A greasy patch with charged edges sets the problem here. Two helices of the target line up small and medium hydrophobic side chains, while acids and bases sit among them and in the loops close by. A binder needs hydrophobic side chains that fit the patch, and polar or charged ones that answer the rim. Which side chain suits which spot?

The target is a CBS domain-containing protein from Eubacteriales, and the sequence shown may be one domain of it. Every structure and every outcome below is calculated, not measured, so only experiments could confirm any effect on binding.

Target sequence: MKLKEIMTPSVVRIHPEETVDVAARMLTHYNIGALPVCDDQGRLVGMITDRDVVIRCVASGHLPEKTHVRDIMTGRVVCGSPEMDTGVAAHLMGREQVRRLPVVEQGRLCGMVSVGDLACIDETNYDAAEALGGICTNLLEK

Starting binder, a 69-residue minibinder: SASWWERLFERAAGRDPEEVLAILQRFAARGDDDDDDDDDDDDDELEELIDELARAILRELVAMLREEG

This is the structural model for those sequences.
Amino acid sequence: MKLKEIMTPSVVRIHPEETVDVAARMLTHYNIGALPVCDDQGRLVGMITDRDVVIRCVASGHLPEKTHVRDIMTGRVVCGSPEMDTGVAAHLMGREQVRRLPVVEQGRLCGMVSVGDLACIDETNYDAAEALGGICTNLLEK
Amino acid sequence: SASWWERLFERAAGRDPEEVLAILQRFAARGDDDDDDDDDDDDDELEELIDELARAILRELVAMLREEG
């Protein structure tokens, strides 16, 4: 199975020149731990996490409304591709300790895959995976 | 008087802001990607504490930003 078949193609993202207070509001509003950081051309240039905001901005004594996302974001981003196999992606996410994997084609962000998306896929029992969606949702919350 | 981040940490964690800061700084000092599960049991407990703190602090930060308008 390929990531393009299961990924979320409409991905919430933030610009590297945006301020950290905007990033904090988005992370909280969407209840997510990480935002992809994309330039005006849709190219993925980093990820900003709840940990980045707390440690690199707040604990460092910086004002969120005067600090730019690019100054505190994680610049080295583990990515998948649309043609990547879901099993390969699951192994990669486990090895790199990431819960959300951006899907990138030619440098441009085209989707996102979560640990829960991969955990809910069962080739032999796909309809039952939807019935068990609560279990997969609990894994995502962890 | 207490600065805004001291009030933030006290509201978010319900504990001494300097203790909260020390926990965050300890984590930042260890903050390379090579932390693994087998090196130190204290690292696993610190990771869990940081997750709880980060979410609590982030939510309180957003609440405080709304109070200022």

On the target, the site comprises helix residues D21 to T28 and D50 to S60, the loop from G61 to E65, and R99. The binder covers it with three helices. W4, L8 and F9 come from helix 1, L21, L24 and F27 from helix 2, and a long row from E47 to E68 from helix 3. Each design below is compared with the working design, the best so far.

**Design 1: L58->F**

Binder residue L58 sits mid-helix 3, facing the target. What happens if a larger, aromatic side chain takes its place?

Prediction: the design scores below the working design, which stays unchanged. L58 touches the target's A24, L27, D50 and V53; F58 keeps all four and adds the target's V54. More contacts do not help here, perhaps because the bulkier ring fits less comfortably.

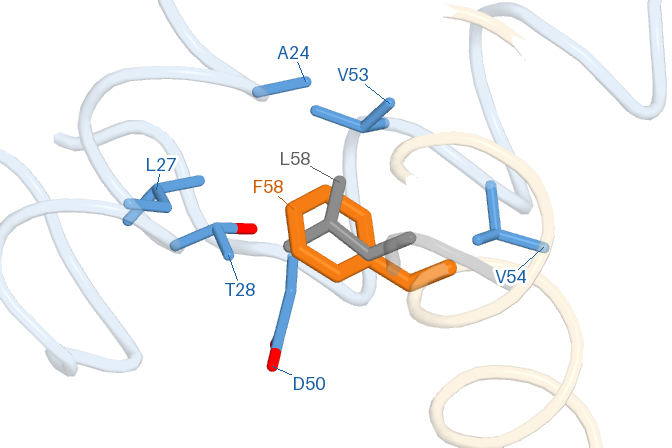
Close-up of L58->F, with the old side chain gray, the new one orange, and target residues A24, L27, T28, D50, V53 and V54 blue. Throughout, dashed lines are the polar contacts of just the one model drawn; the text counts only contacts that most of the models share.

**Design 2: D32->A**

D32 lies on helix 2 of the binder. Does removing its negative charge matter?

Prediction: predicted affinity is essentially unchanged, and the mutation is not carried forward. Neither D32 nor A32 makes a lasting contact with the target, which probably explains the flat result.

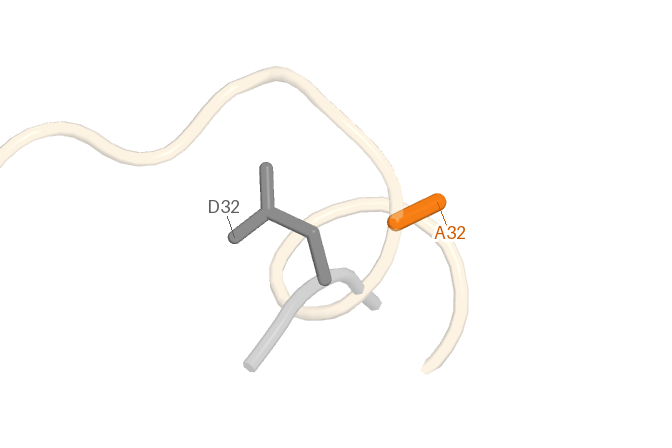
Close-up of D32->A, where no target residue is close enough to be drawn.

**Design 3: I57->L/L61->F**

Both mutations are on helix 3, and both swap one hydrophobic side chain for another. Is greasiness enough?

Prediction: the design scores far below the working design, which stands. I57 rests on the target's V54 and L61 on its P64, but the modelled complex no longer settles into a reliable arrangement. Shape probably matters as well as greasiness, though the pair cannot show which mutation does the harm.

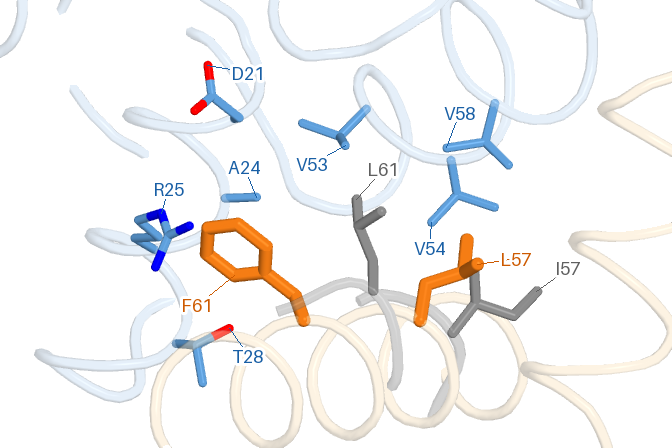
Close-up of L61->F and I57->L, laid onto the earlier design's pose, with target residues D21, A24, R25, T28, V53, V54 and V58.

**Design 4: L24->M**

L24 is a helix 2 residue at the interface. Can a flexible, unbranched side chain replace it?

Prediction: predicted binding is weaker, so L24 stays. Leucine lies against the target's V54 and A59; methionine keeps V54 but trades A59 for I55. Methionine's floppier chain may be a poorer match for this spot.

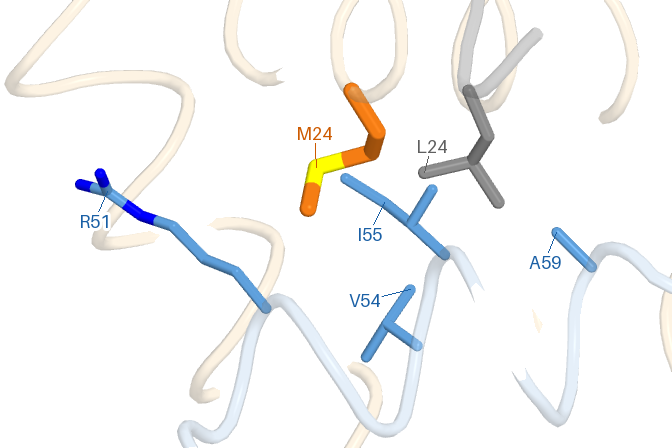
Close-up of L24->M beside target residues R51, V54, I55 and A59.

**Design 5: R59->K/L61->V**

On helix 3, one mutation keeps a positive charge and the other trims a hydrophobic side chain. How much can such conservative changes cost?

Prediction: a great deal, as predicted affinity falls far below that of the working design, which is kept. R59 only grazes the target's T28, while L61 rests against its P64. No dependable placement emerges for the double mutant. Valine's smaller size may leave P64 less well covered, but the two effects are not separated.

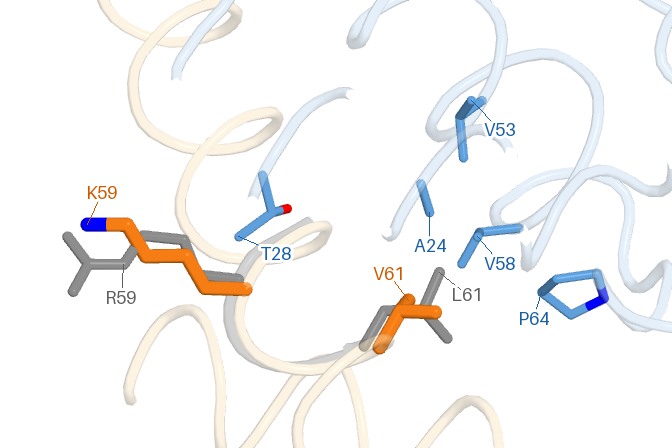
Close-up of L61->V and R59->K beside target residues A24, T28, V53, V58 and P64.

**Design 6: R55->T**

R55, on helix 3, gives way to a short, uncharged side chain. Is the arginine needed?

Prediction: the design scores level with the working design, and R55 remains. Arginine hydrogen-bonds to the target's N31; threonine loses that bond and comes only lightly near D50. The bond is apparently worth little in the prediction.

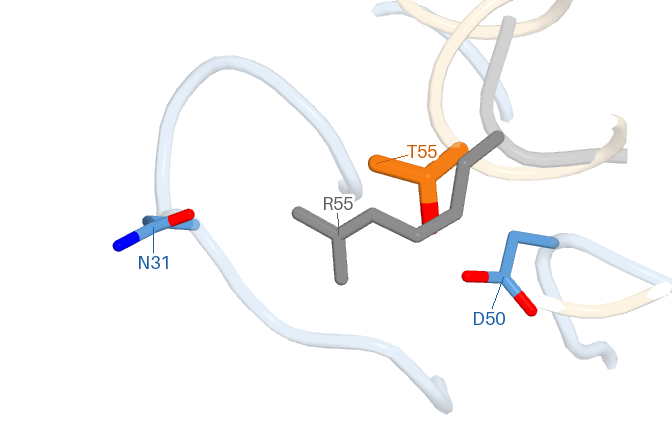
Close-up of R55->T beside target residues N31 and D50.

**Design 7: L24->W**

Position 24 on helix 2 is tried again, now with a large aromatic. Does extra surface pay?

Prediction: the design scores below the working design, so leucine is retained. L24 contacts the target's V54 and A59, whereas with W24 the model finds no trustworthy pose. Tryptophan is probably too big for the space leucine occupies.

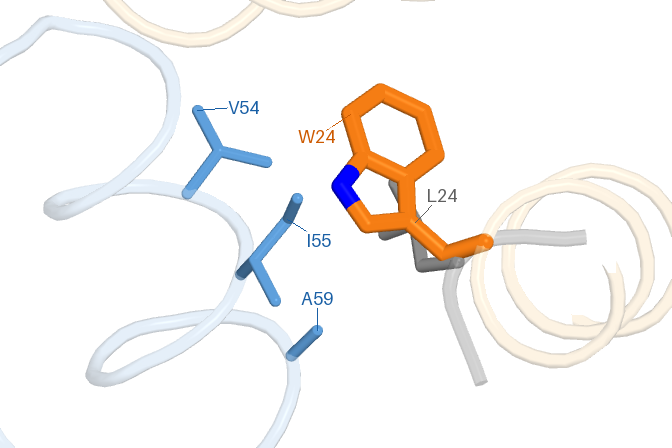
Close-up of L24->W beside target residues V54, I55 and A59.

**Design 8: F9->L**

F9 is on helix 1. Would a smaller, non-aromatic side chain serve equally well?

Prediction: no, predicted binding is weaker and F9 stays. The phenylalanine lies over the target's V58 and A59. With leucine the complex is not placed with confidence, possibly because the smaller side chain covers less of that surface.

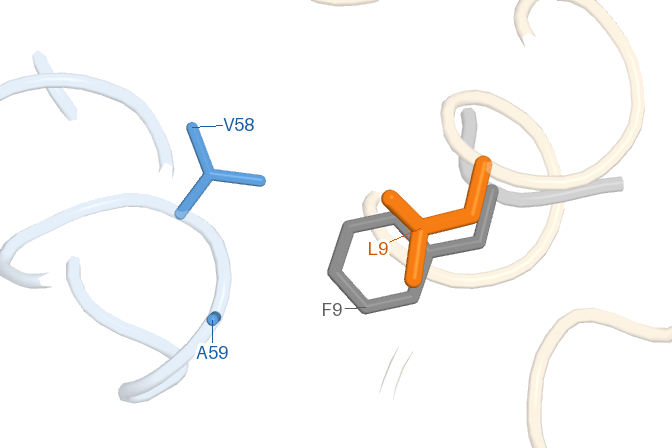
Close-up of F9->L beside target residues V58 and A59.

**Design 9: L65->G**

L65 sits near the end of helix 3. What is lost when its whole side chain goes?

Prediction: predicted affinity hardly moves, and L65 is kept. The leucine lies against the target's D21, while G65 makes only slight contact with R25. The nearby clash of like charges between binder R66 and target R25 also disappears. A greasy side chain beside a charged aspartate probably contributes little.

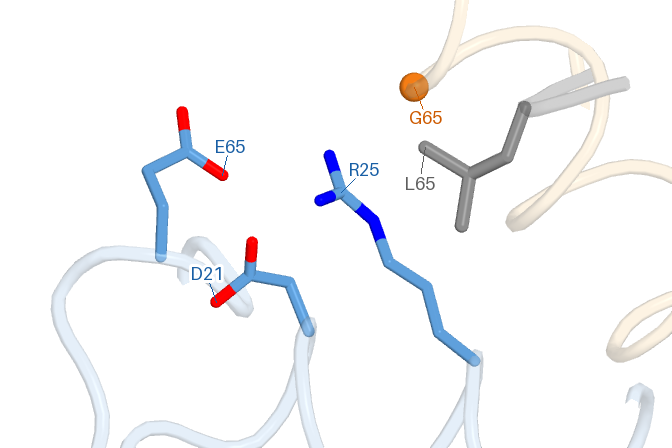
Close-up of L65->G beside target residues D21, R25 and E65.

**Design 10: L24->V/A54->Y**

Here helix 2 loses a little bulk while helix 3 gains a lot. Can one offset the other?

Prediction: the design scores far below the working design, which is unchanged. L24 touches the target's V54 and A59, and A54 touches its D50; the double mutant gives no reliable pose. Valine may be too short or tyrosine too large, and this design cannot say which.

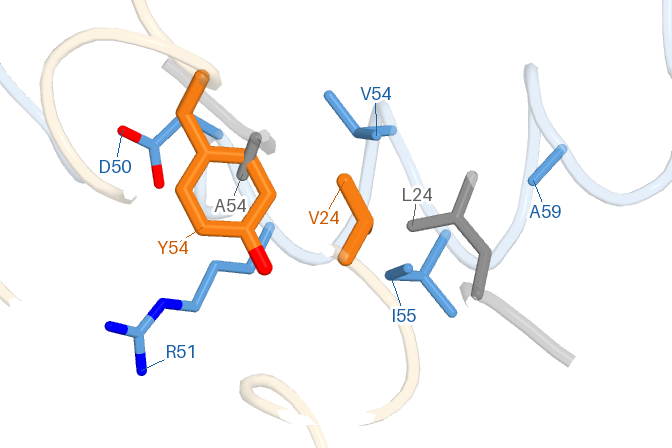
Close-up of A54->Y and L24->V beside target residues D50, R51, V54, I55 and A59.

**Design 11: V62->W**

V62, on helix 3, is a compact side chain. Is there room for a much larger one?

Prediction: predicted affinity falls far, and V62 stays. Valine nestles against the target's A24 and R25. No credible arrangement is found with tryptophan, whose bulk probably does not fit.

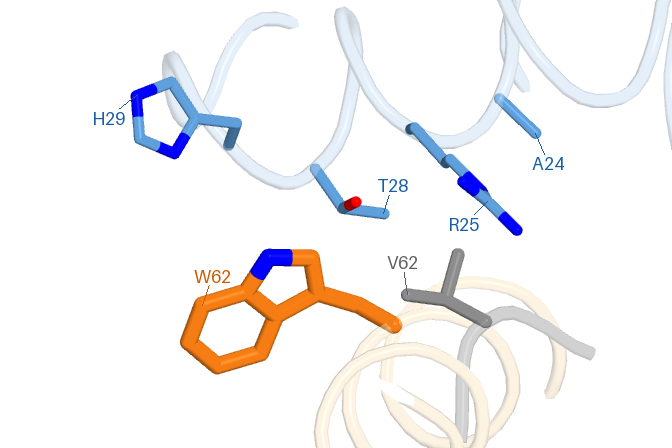
Close-up of V62->W beside target residues A24, R25, T28 and H29.

**Design 12: F27->I**

F27 on helix 2 becomes an aliphatic residue. Does the aromatic ring matter?

Prediction: the design scores below the working design, which keeps F27. The ring contacts the target's R51 and I55, and its replacement leaves the pose uncertain. An aromatic ring can interact favorably with arginine's positive charge, which isoleucine cannot do, so that may be part of the loss.

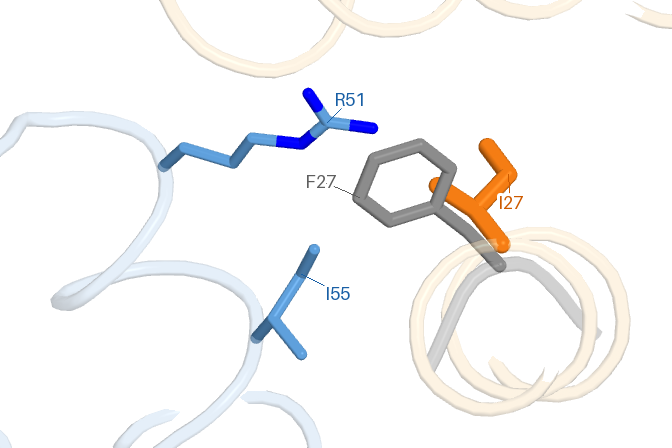
Close-up of F27->I beside target residues R51 and I55.

**Design 13: A54->V**

A54 on helix 3 gains a modest amount of bulk. Is there space to fill?

Prediction: predicted binding is stronger, and A54->V joins the working design. Alanine touches only the target's D50; the binder's new valine reaches D50, R51 and the target's own V54. Elsewhere, the backbone of binder L65 gains a hydrogen bond to R25. The slightly larger hydrophobic side chain probably fills space that alanine leaves open.

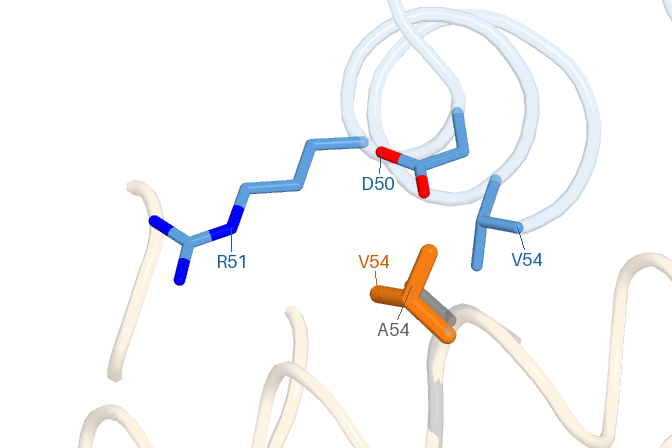
Close-up of A54->V beside target residues D50, R51 and V54.

**Design 14: W4->P/L49->E**

W4 is near the start of helix 1, and L49 is on helix 3. Can both hydrophobic residues be given up?

Prediction: the design scores below the working design, so neither mutation is kept. W4 covers the target's V58, L63 and P64, and P4 touches nothing steadily. Position 49 has no lasting contact before or after. The loss of tryptophan's broad surface is the likelier cause, but the mutations are not tested apart.

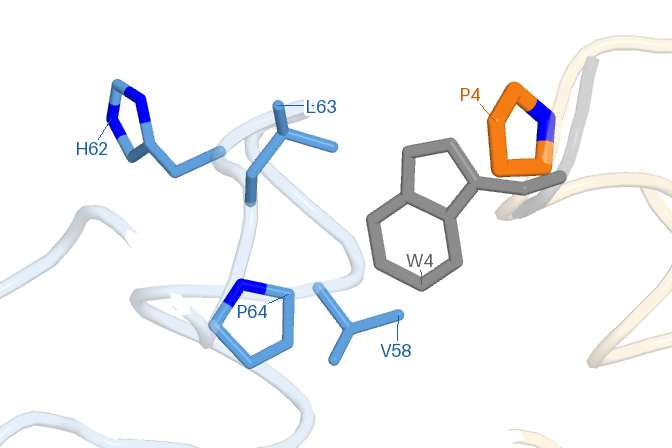
Close-up of W4->P beside target residues V58, H62, L63 and P64.

**Design 15: E68->Q/G69->Q**

The last two binder residues both become glutamine. What does a neutral, polar tail do?

Prediction: the design scores above the working design, and both mutations are carried forward. E68 sits near the target's E65, negative beside negative; Q68 removes that repulsion, and Q69 comes lightly near R25. The L65 backbone bond to R25 is lost, evidently without spoiling the result. Relief of repulsion is a plausible reason, though the two changes share the credit.

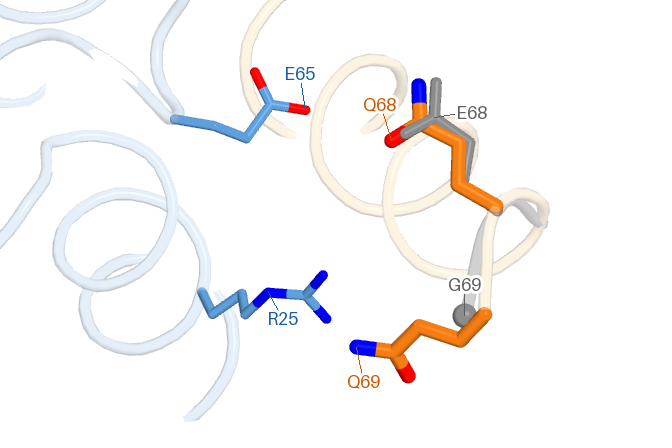
Close-up of E68->Q and G69->Q beside target residues R25 and E65.

**Design 16: W5->Q**

W5, on helix 1, only skims the target's V58. Could a polar side chain do more?

Prediction: yes, predicted affinity rises and Q5 enters the working design. Its side chain hydrogen-bonds to the backbone of the target's V58 and A59. A polar group that finds partners probably serves better here than a large greasy one with little to touch.

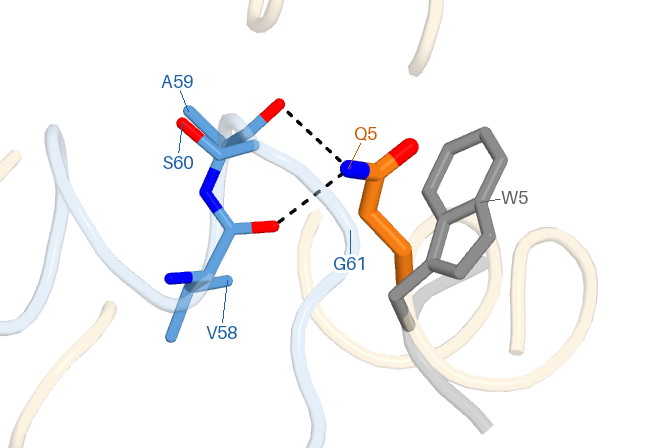
Close-up of W5->Q beside target residues V58, A59, S60 and G61.

**Design 17: R66->D**

R66 on helix 3 faces the target's R25, positive near positive. Does reversing the charge help?

Prediction: predicted binding is about as strong as before, and R66 stays. D66 does form a salt bridge with R25, yet the score does not respond. The contacts do not explain why.

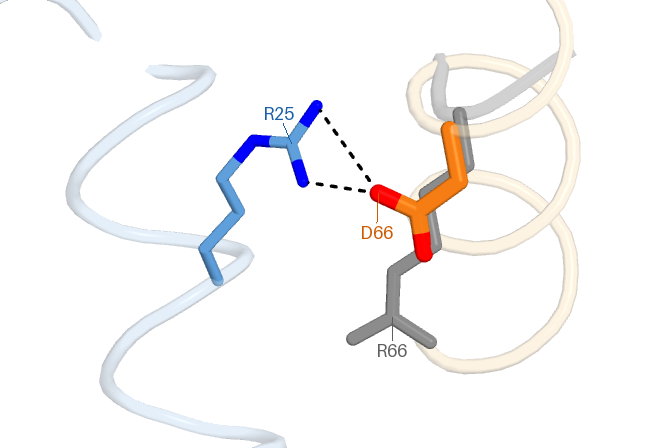
Close-up of R66->D beside target residue R25.

**Design 18: F9->W**

Position 9 on helix 1 returns, this time with a larger aromatic. Does more ring mean more binding?

Prediction: the design scores far below the working design, which keeps F9. In the working design F9 touches the target's V58; W9 touches both V58 and A59, but Q5 loses its hydrogen bond to A59's backbone. The larger ring probably disturbs its surroundings.

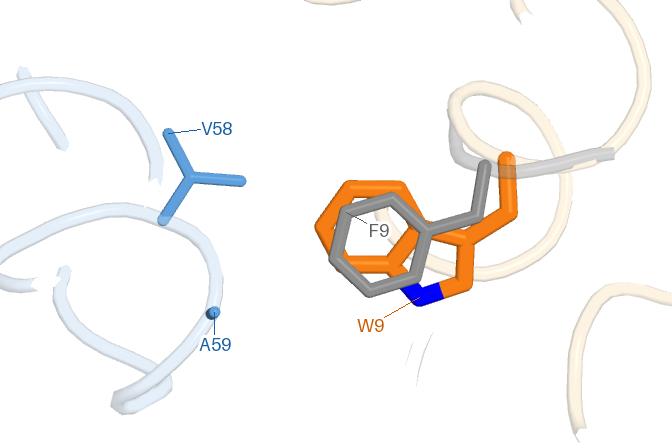
Close-up of F9->W beside target residues V58 and A59.

**The best design and what the site asks for**

The best design overall carries W5->Q, A54->V, E68->Q and G69->Q, and it scores far above the starting binder.

Final sequence: SASWQERLFERAAGRDPEEVLAILQRFAARGDDDDDDDDDDDDDELEELIDELVRAILRELVAMLREQQ

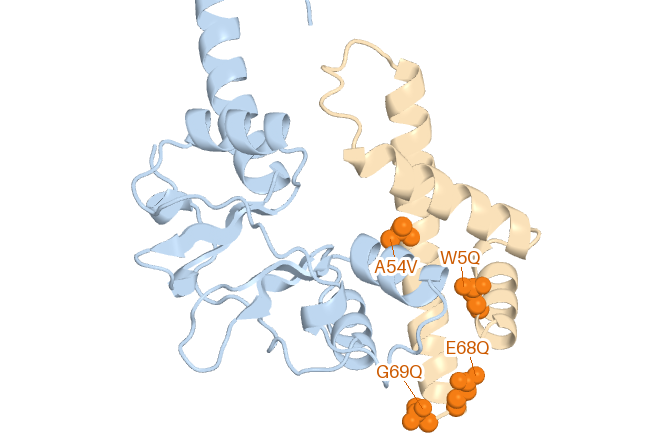
The whole final complex, target pale blue and binder pale orange, with side chains that differ from the start as orange spheres.

The predictions favor closely fitted hydrophobic side chains at the center. Position 24 favors leucine: methionine and tryptophan each score lower, and valine fails in company with another mutation. Position 9 favors phenylalanine over both leucine and tryptophan, and position 27 favors an aromatic over isoleucine. On helix 3, L58 outscores phenylalanine, V62 outscores tryptophan, and valine at 54 improves on alanine. I57 and L61 look worth keeping, as does W4 over the target's V58, L63 and P64, but these were changed only alongside other residues.

Around the rim, the predictions favor polar groups that find a partner, as Q5 does with the target's backbone. Binder acids E47 and D51 pair with the target's R51, and D51 also with R99; neither was varied, so their worth is untested. Avoiding negative charge beside the target's E65 seems sensible, with the doubt that two mutations came together there.

What to avoid is oversized side chains in the fitted positions, even when they add contacts. Nor does every contact count: changes at 55, 65 and 66 alter contacts yet leave the prediction about where it was.